# Mutating a minibinder against a NIPSNAP domain protein

The target was a NIPSNAP domain-containing protein from Alphaproteobacteria. Its site was a largely helical surface, adjoined by strands and a loop, that mixed charged and hydrophobic side chains.

Target sequence: MIVDFRTYTLSVGYVPKFLELFENIGLPIQKKILGNFLAMFKHEFGNTNEIIHMWGYESFQDREKRRSECAKNEEFLAYVKEARQYIIKQEVKLLIPTPSSPILRVKS

Starting 64-residue minibinder: MNLEEMSFEELMELAREVYIDEGVKKGKVSKDKAETWLWWIGGDESNRYVLIENLKKMIKKYMQ

Modelled complex:
């Protein structure tokens, strides 16, 4: 299992609007295609214009396949057109869970 | 054309040529959709593999 750990920096004050778009439009599409939504966080305190979200994949090749299918989806691209207005920066890290990680027991 | 040896920036330049010059100009995709896709792909260098896969398909489809 690999984890796609994504941090978005949003325009000031737009975390609520982005979350609305993500939860109502983006997430239903991404769950079907990417398959394993792990978690999403916003800061209670600290960098309040950041969100963090994570996706699990069986392998790097599995991630490539699923993201390629997502990028072809017309409904997803319509969502991205609207959502990208609020996204200033994307940061991506590909992580491997350590053996004690509870995330290894949640995928089913 | 050897996409595997190109930098991400070179791949993005080629992608703009294929999607805008061949896709949009020939009425196969709207400018709005093409620019949205290019933003999505170009905003994340980990998209390199997705970008190469789509370029192979689009070059074959659009630049015959």
């Amino acid at each position: 299992m690999i984890v796609d750990f994504r941090t978005y920096t949003l325009s000031v004050g737009y975390v609520p609007k982005f979350l609305e778009l993500f939860e109502n439009i983006g997430l239903p599409i991404q769950k079907k295609i990417l398959g394993n939504f792990l978690a999403m966080f916003k800061h209670e305190f600290g960098n309040t214009n950041e969100i963090i979200h994570m996706w699990g994949y069986e392998s790097f090749q599995d991630r490539e396949k699923r993201r390629s299918e997502c990028a072809k989806n017309e409904e997803f691209l319509a969502y991205v057109k609207e959502a990208r207005q609020y996204i200033i920066k994307q940061e991506v890290k590909l992580l491997i869970p350590t053996p004690s990680s509870p995330i290894l027991r949640v995928k089913s | 054309m050897n996409l595997e040896e190109m930098s991400f920036e070179e791949l993005m330049e080629l992608a703009r040529e294929v999607y805008i010059d061949e896709g949009v100009k020939k009425g196969k995709v709207s400018k709005d959709k093409a620019e949205t896709w290019l933003w999505w792909i170009g905003g994340d260098e980990s998209n390199r593999y997705v970008l190469i896969e789509n370029l192979k398909k689009m070059i074959k489809k659009y630049m015959q």

All structures, and all gains, losses and ties in binding, were computed rather than measured. Each mutant was made from and compared with the best design so far, called the reference. The first reference, the starting design, could not be placed reliably on the target.

## Aspartate 32 to glutamate, aspartate 44 to valine, valine 50 to glutamine

This mutant was predicted to bind about on par with the reference, which was retained. The mutations lay in the binder's second helix, the following loop and the third helix, respectively. Neither design docked convincingly, leaving no contacts to compare.

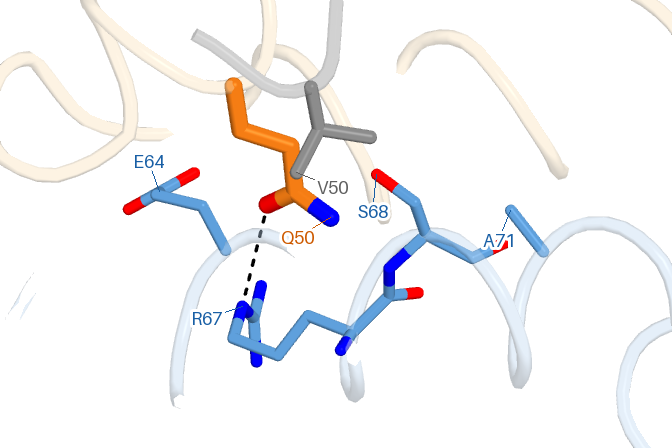
Binder valine 50 to glutamine, with the old side chain gray, the new one orange, and target Glu64, Arg67, Ser68 and Ala71 blue. Dashes in these pictures mark polar contacts in a single prediction; some don't hold up in repeat predictions, and the text doesn't count them.

## Glycine 43 to leucine

With leucine swapped in, the design ended up a weaker predicted binder and was dropped. Position 43 lay at the end of the second helix, but with the placement still uncertain, no contact explained the loss.

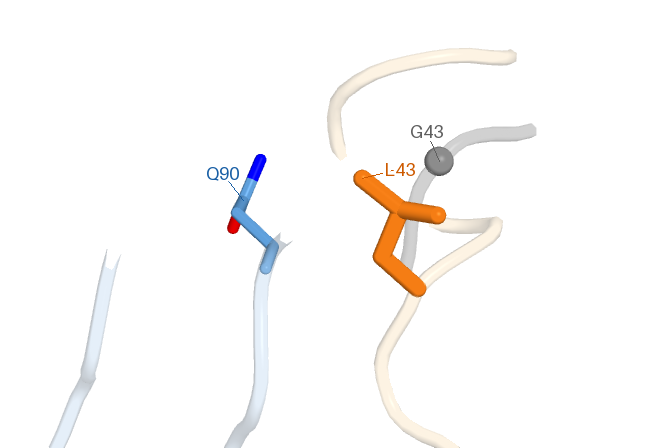
Binder glycine 43 to leucine, with target Gln90.

## Glycine 43 to serine

The serine form was predicted to grip the target more tightly and became the reference. The binder now took a defined position, with Ser43 hydrogen-bonded to target Gln90. Since leucine had done worse than glycine, the benefit probably came from adding a small polar group.

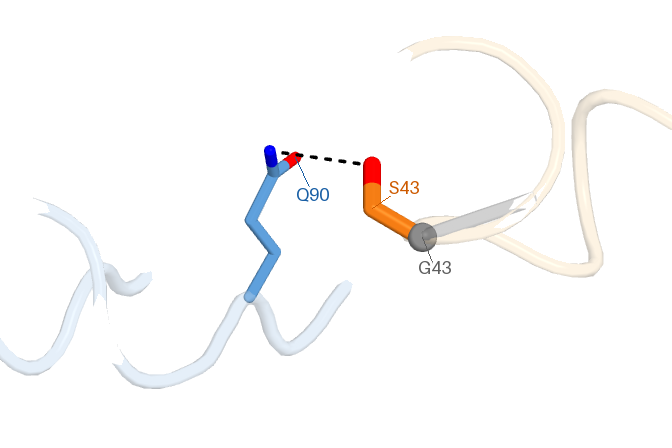
Binder glycine 43 to serine, with target Gln90.

## Aspartate 32 to tyrosine, threonine 36 to isoleucine, tyrosine 49 to leucine

These mutations made for a far worse predicted binder and were discarded. In the reference, Asp32 formed a salt bridge with target Lys81, Thr36 rested against target Leu77, Val80 and Lys81, and Tyr49 lay on target Phe60 and Glu64. The mutant had no dependable placement. Losing the charge, the threonine hydroxyl or the ring at 49 could each have contributed.

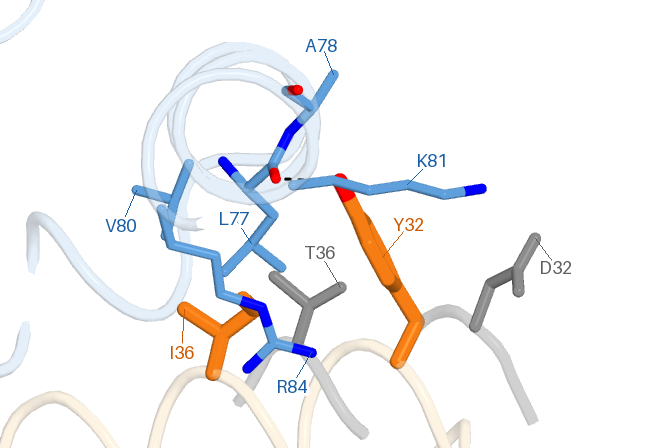
Binder threonine 36 to isoleucine and aspartate 32 to tyrosine, with target Leu77, Val80, Lys81 and Arg84.

## Aspartate 32 to proline, serine 46 to lysine

Given this pair, the mutant was expected to fall far short of the reference and was rejected. It no longer docked clearly, giving up the bridge to target Lys81 and Ser46's hydrogen bond to target Arg63. Proline may have disturbed the second helix, and lysine may have repelled the arginine.

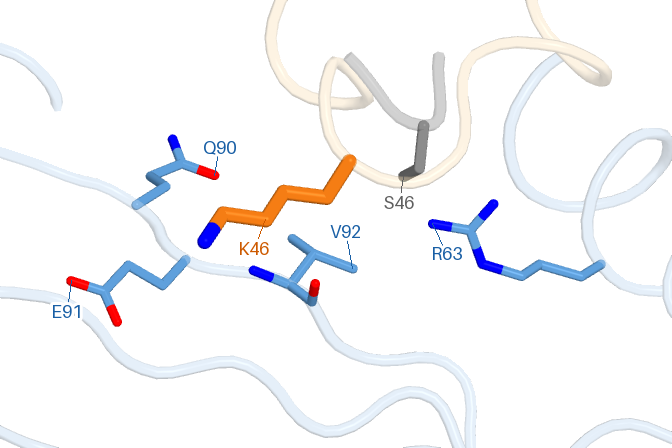
Binder serine 46 to lysine, overlaid on the reference's pose, with target Arg63, Gln90, Glu91 and Val92.

## Tryptophan 39 to phenylalanine, tryptophan 40 to tyrosine

Predicted binding was looser, so the reference stood. From the second helix, Trp39 had covered target Val80, Arg84 and Ile87, while Trp40 met target Arg67, Ala71, Phe76 and Val80. The mutant's position was uncertain, perhaps because one or both new rings fitted this largely hydrophobic patch poorly.

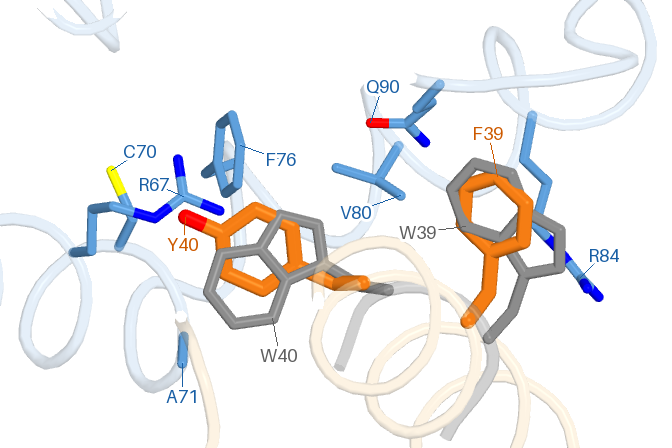
Binder tryptophan 39 to phenylalanine and tryptophan 40 to tyrosine, with target Ala71, Phe76, Val80 and Arg84.

## Aspartate 32 to glutamate, lysine 33 to aspartate

Swapping in these acids gave a stronger predicted binder, and both were kept. The longer Glu32 preserved the bridge to target Lys81 and also leaned against it. Binder position 33 traded a bridge to target Glu74 for a glancing contact with Lys81, and binder Trp37 replaced Thr36 against target Leu77. Extra negative charge near Lys81 plausibly helped, though neither mutation was tested alone.

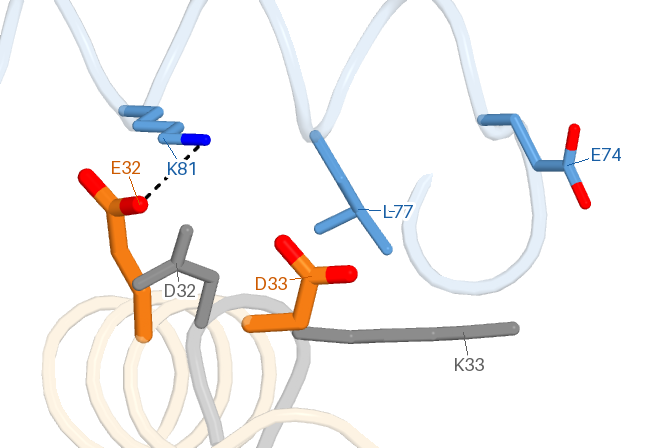
Binder aspartate 32 to glutamate and lysine 33 to aspartate, with target Glu74, Leu77 and Lys81.

## Tryptophan 40 to leucine, arginine 48 to lysine, valine 50 to serine

This form was modelled as gripping more tightly and became the reference. Leu40 still met target Ala71 and Phe76 but no longer Val80, and neither residue at 48 made lasting contact. Where Val50 had rested on target Arg67 and Ser68, Ser50 hydrogen-bonded to target Arg63, Glu64 and Arg67, suggesting that a hydroxyl suited this charged cluster.

Elsewhere, binder Thr36 gained a hydrogen bond to target Arg84, Leu51 reached target Ser68, and Tyr49 left target Glu64. The gain could not be assigned to one mutation.

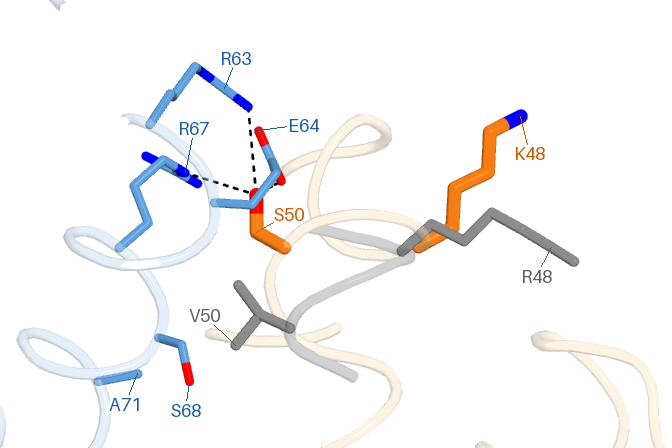
Binder valine 50 to serine and arginine 48 to lysine, with target Arg63, Glu64, Arg67 and Ser68.

## Threonine 36 to tryptophan, tryptophan 39 to aspartate, tyrosine 49 to histidine

Against the target, this trio made for a much worse predicted binder and was dropped. No clear binding mode remained. Tryptophan may have crowded the space where Thr36 bonded to target Arg84, while aspartate put a charge where Trp39 had covered target Val80 and Ile87. Histidine also offered target Phe60 a smaller, more polar ring.

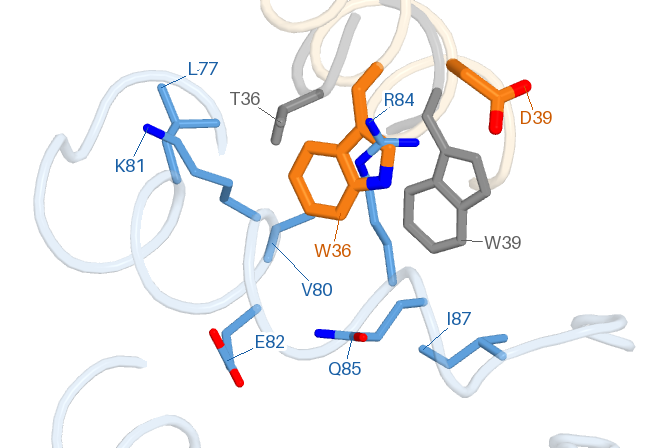
Binder threonine 36 to tryptophan and tryptophan 39 to aspartate, overlaid on the reference's pose, with target Val80, Lys81, Arg84 and Ile87.

## Aspartate 44 to serine

Given this single mutation, binding was expected to fall far below that of the reference, which stayed. From the binder's loop, Asp44 had bridged target Arg6 and Arg67. Neutral serine could not form salt bridges and the docking became unreliable, suggesting that the acid was an anchor.

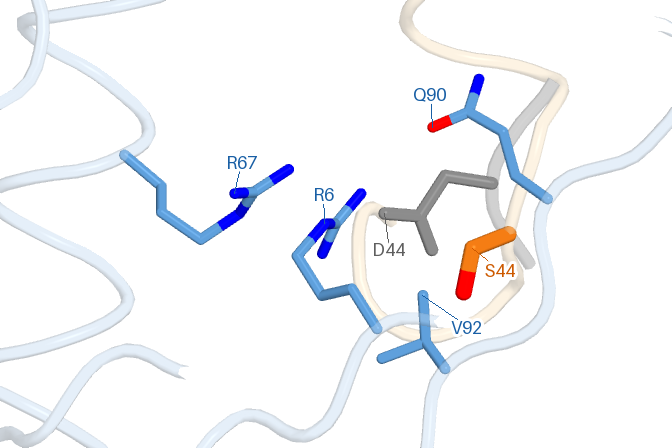
Binder aspartate 44 to serine, with target Arg6, Arg67, Gln90 and Val92.

## Tyrosine 19 to methionine, aspartate 44 to glutamate

Computed binding was tighter, and both mutations were carried forward. Glu44 kept both arginine bridges and, being one methylene longer, also lay against target Gln90 and Val92, although binder Leu51 left target Ser68. Position 19, in the first helix, had no stable contact before or after, making glutamate the likelier but unproven cause.

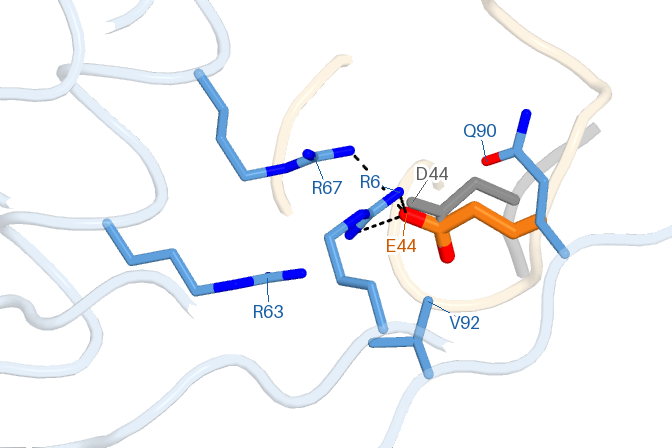
Binder aspartate 44 to glutamate, with target Arg6, Arg67, Gln90 and Val92.

## Leucine 40 to alanine, glutamate 44 to alanine

With two alanines swapped in, the binder ended up far weaker in prediction and was discarded. It had no settled position. Methyl groups presumably could not replace Leu40's contact with target Ala71 and Phe76, or Glu44's bridges to target Arg6 and Arg67. The earlier serine at 44 suggested that losing the charge might alone have sufficed.

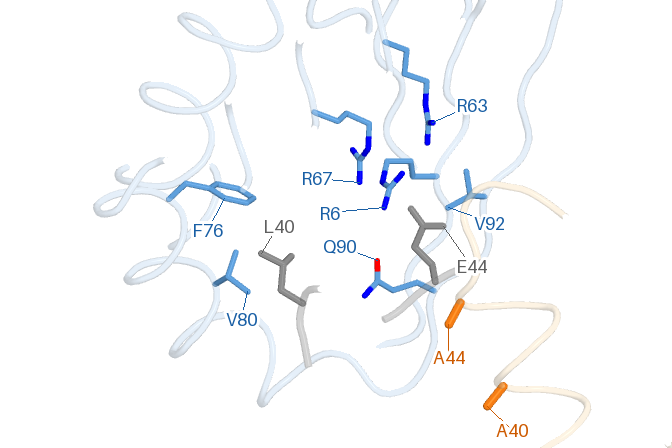
Binder glutamate 44 to alanine and leucine 40 to alanine, with target Arg6, Arg67, Phe76 and Val80.

## Tyrosine 49 to phenylalanine, leucine 51 to serine

This form was predicted to grip less tightly and was not kept. In the third helix, Phe49 retained target Phe60 and added Glu64, but Ser51 lost leucine's contact with target Ala71. Binder Ser50 also lost its side-chain hydrogen bonds. New contacts from Ser50 to target Ser68 and from Ser43 to target Gln90, a bond that had lapsed, apparently did not compensate.

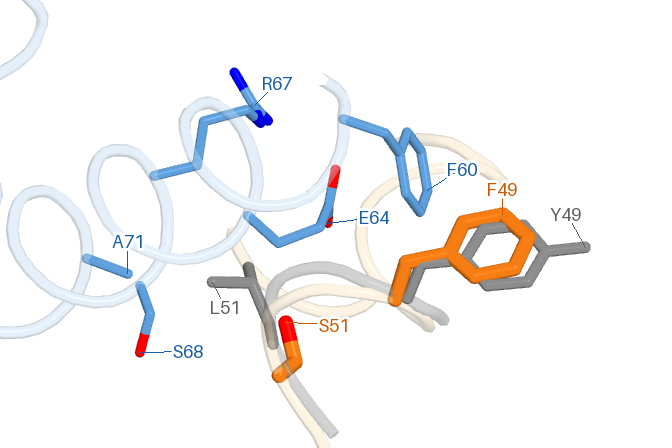
Binder tyrosine 49 to phenylalanine and leucine 51 to serine, with target Phe60, Glu64, Ser68 and Ala71.

## Glutamate 53 to aspartate, lysine 57 to aspartate

These third-helix mutations made for a better predicted binder and entered the reference. Neither aspartate touched the target consistently, nor had Glu53. Binder Lys57, however, had sat near target Lys72, so relief of repulsion between positive charges was a plausible explanation.

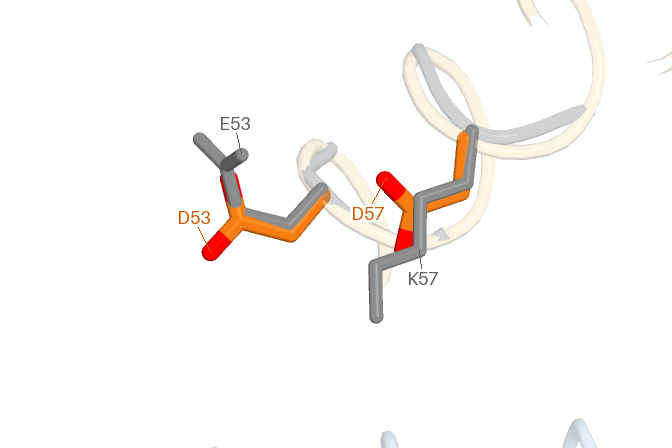
Binder lysine 57 to aspartate and glutamate 53 to aspartate, with no target residue near enough to draw.

## Glutamate 35 to aspartate, serine 46 to glutamate

Given these mutations, the design was expected to trail the reference widely and was rejected. The shorter Asp35 only grazed target Arg84, which Glu35 had bridged from the second helix. Glu46 merely brushed target Arg63 and Val92, losing serine's hydrogen bond despite a charge complementary to arginine. Binder Ser50 also lost its bonds to target Glu64 and Arg67. Geometry seemed to matter alongside charge.

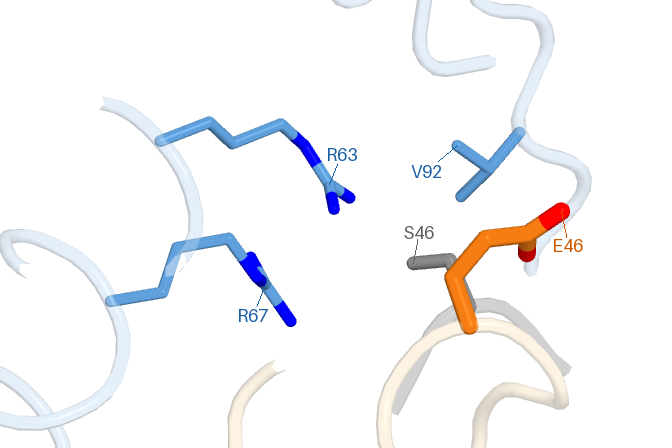
Binder serine 46 to glutamate, with target Arg63, Arg67 and Val92.

## Leucine 40 to methionine, serine 46 to glycine

Predicted binding was far looser, and the reference stood. Met40 added target Leu77 and Val80 to leucine's contacts, but Gly46 lost the bond to target Arg63 and scarcely reached Glu64. Binder Glu44 and Ser50 also lost some packing. Glycine may have destabilized the third helix, although a cost from methionine could not be excluded.

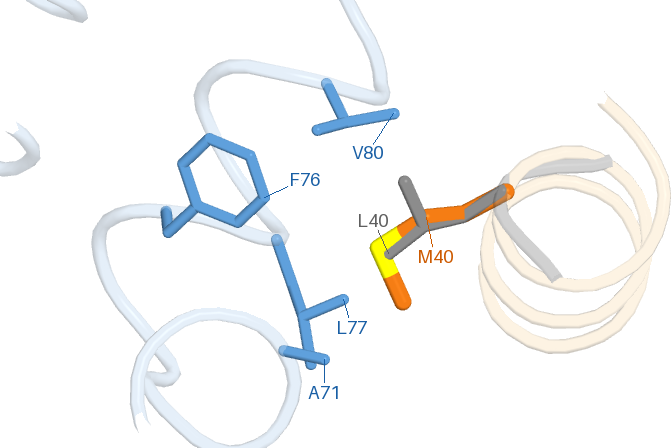
Binder leucine 40 to methionine, with target Ala71, Phe76, Leu77 and Val80.

## The final design and what the predictions favored

The best design came from the mutant that introduced Asp53 and Asp57. It also carried Met19, Glu32, Asp33, Leu40, Ser43, Glu44, Lys48 and Ser50, and was predicted to bind far better than the start, through a well-defined interface.

Final sequence: MNLEEMSFEELMELAREVMIDEGVKKGKVSKEDAETWLWLIGSEESNKYSLIDNLKDMIKKYMQ

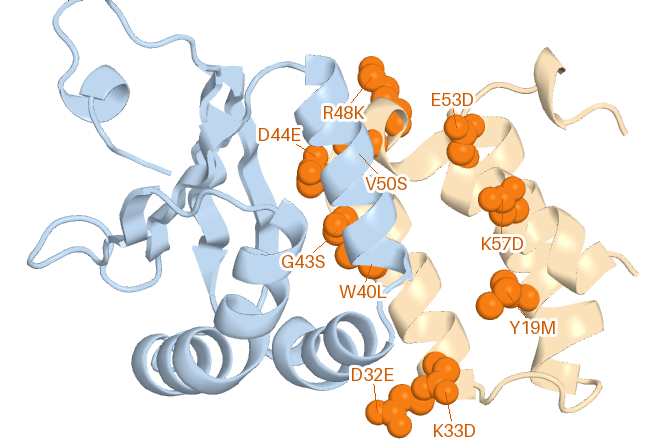
The final complex, with the target pale blue, the binder pale orange and side chains that differ from the start as orange spheres.

The predictions favored acids facing the target's basic residues. The clearest case was binder position 44, preferably glutamate, bridging target Arg6 and Arg67. In the final model, Glu35 paired with target Arg84, and Asp33 held the bridge to target Lys81 while Glu32 lay against it. Packing came from Thr36 and the large Trp39 around target Val80 and Arg84, leucines at 40 and 51 against target Ala71, and the aromatic Tyr49 on target Phe60.

Small polar side chains suited the target stretch from Arg63 to Ser68, where binder Ser46, Asn47, Ser50 and Asn54 made hydrogen bonds. Serine was also favored over glycine or leucine at 43, although its contact did not persist.

The predictions argued most directly against removing the acid at 44 once the interface had formed. Evidence from combined mutations also discouraged replacing binder Thr36, Trp39 or Ser46, shortening Glu35 or Leu51, and leaving a positive charge near target Lys72.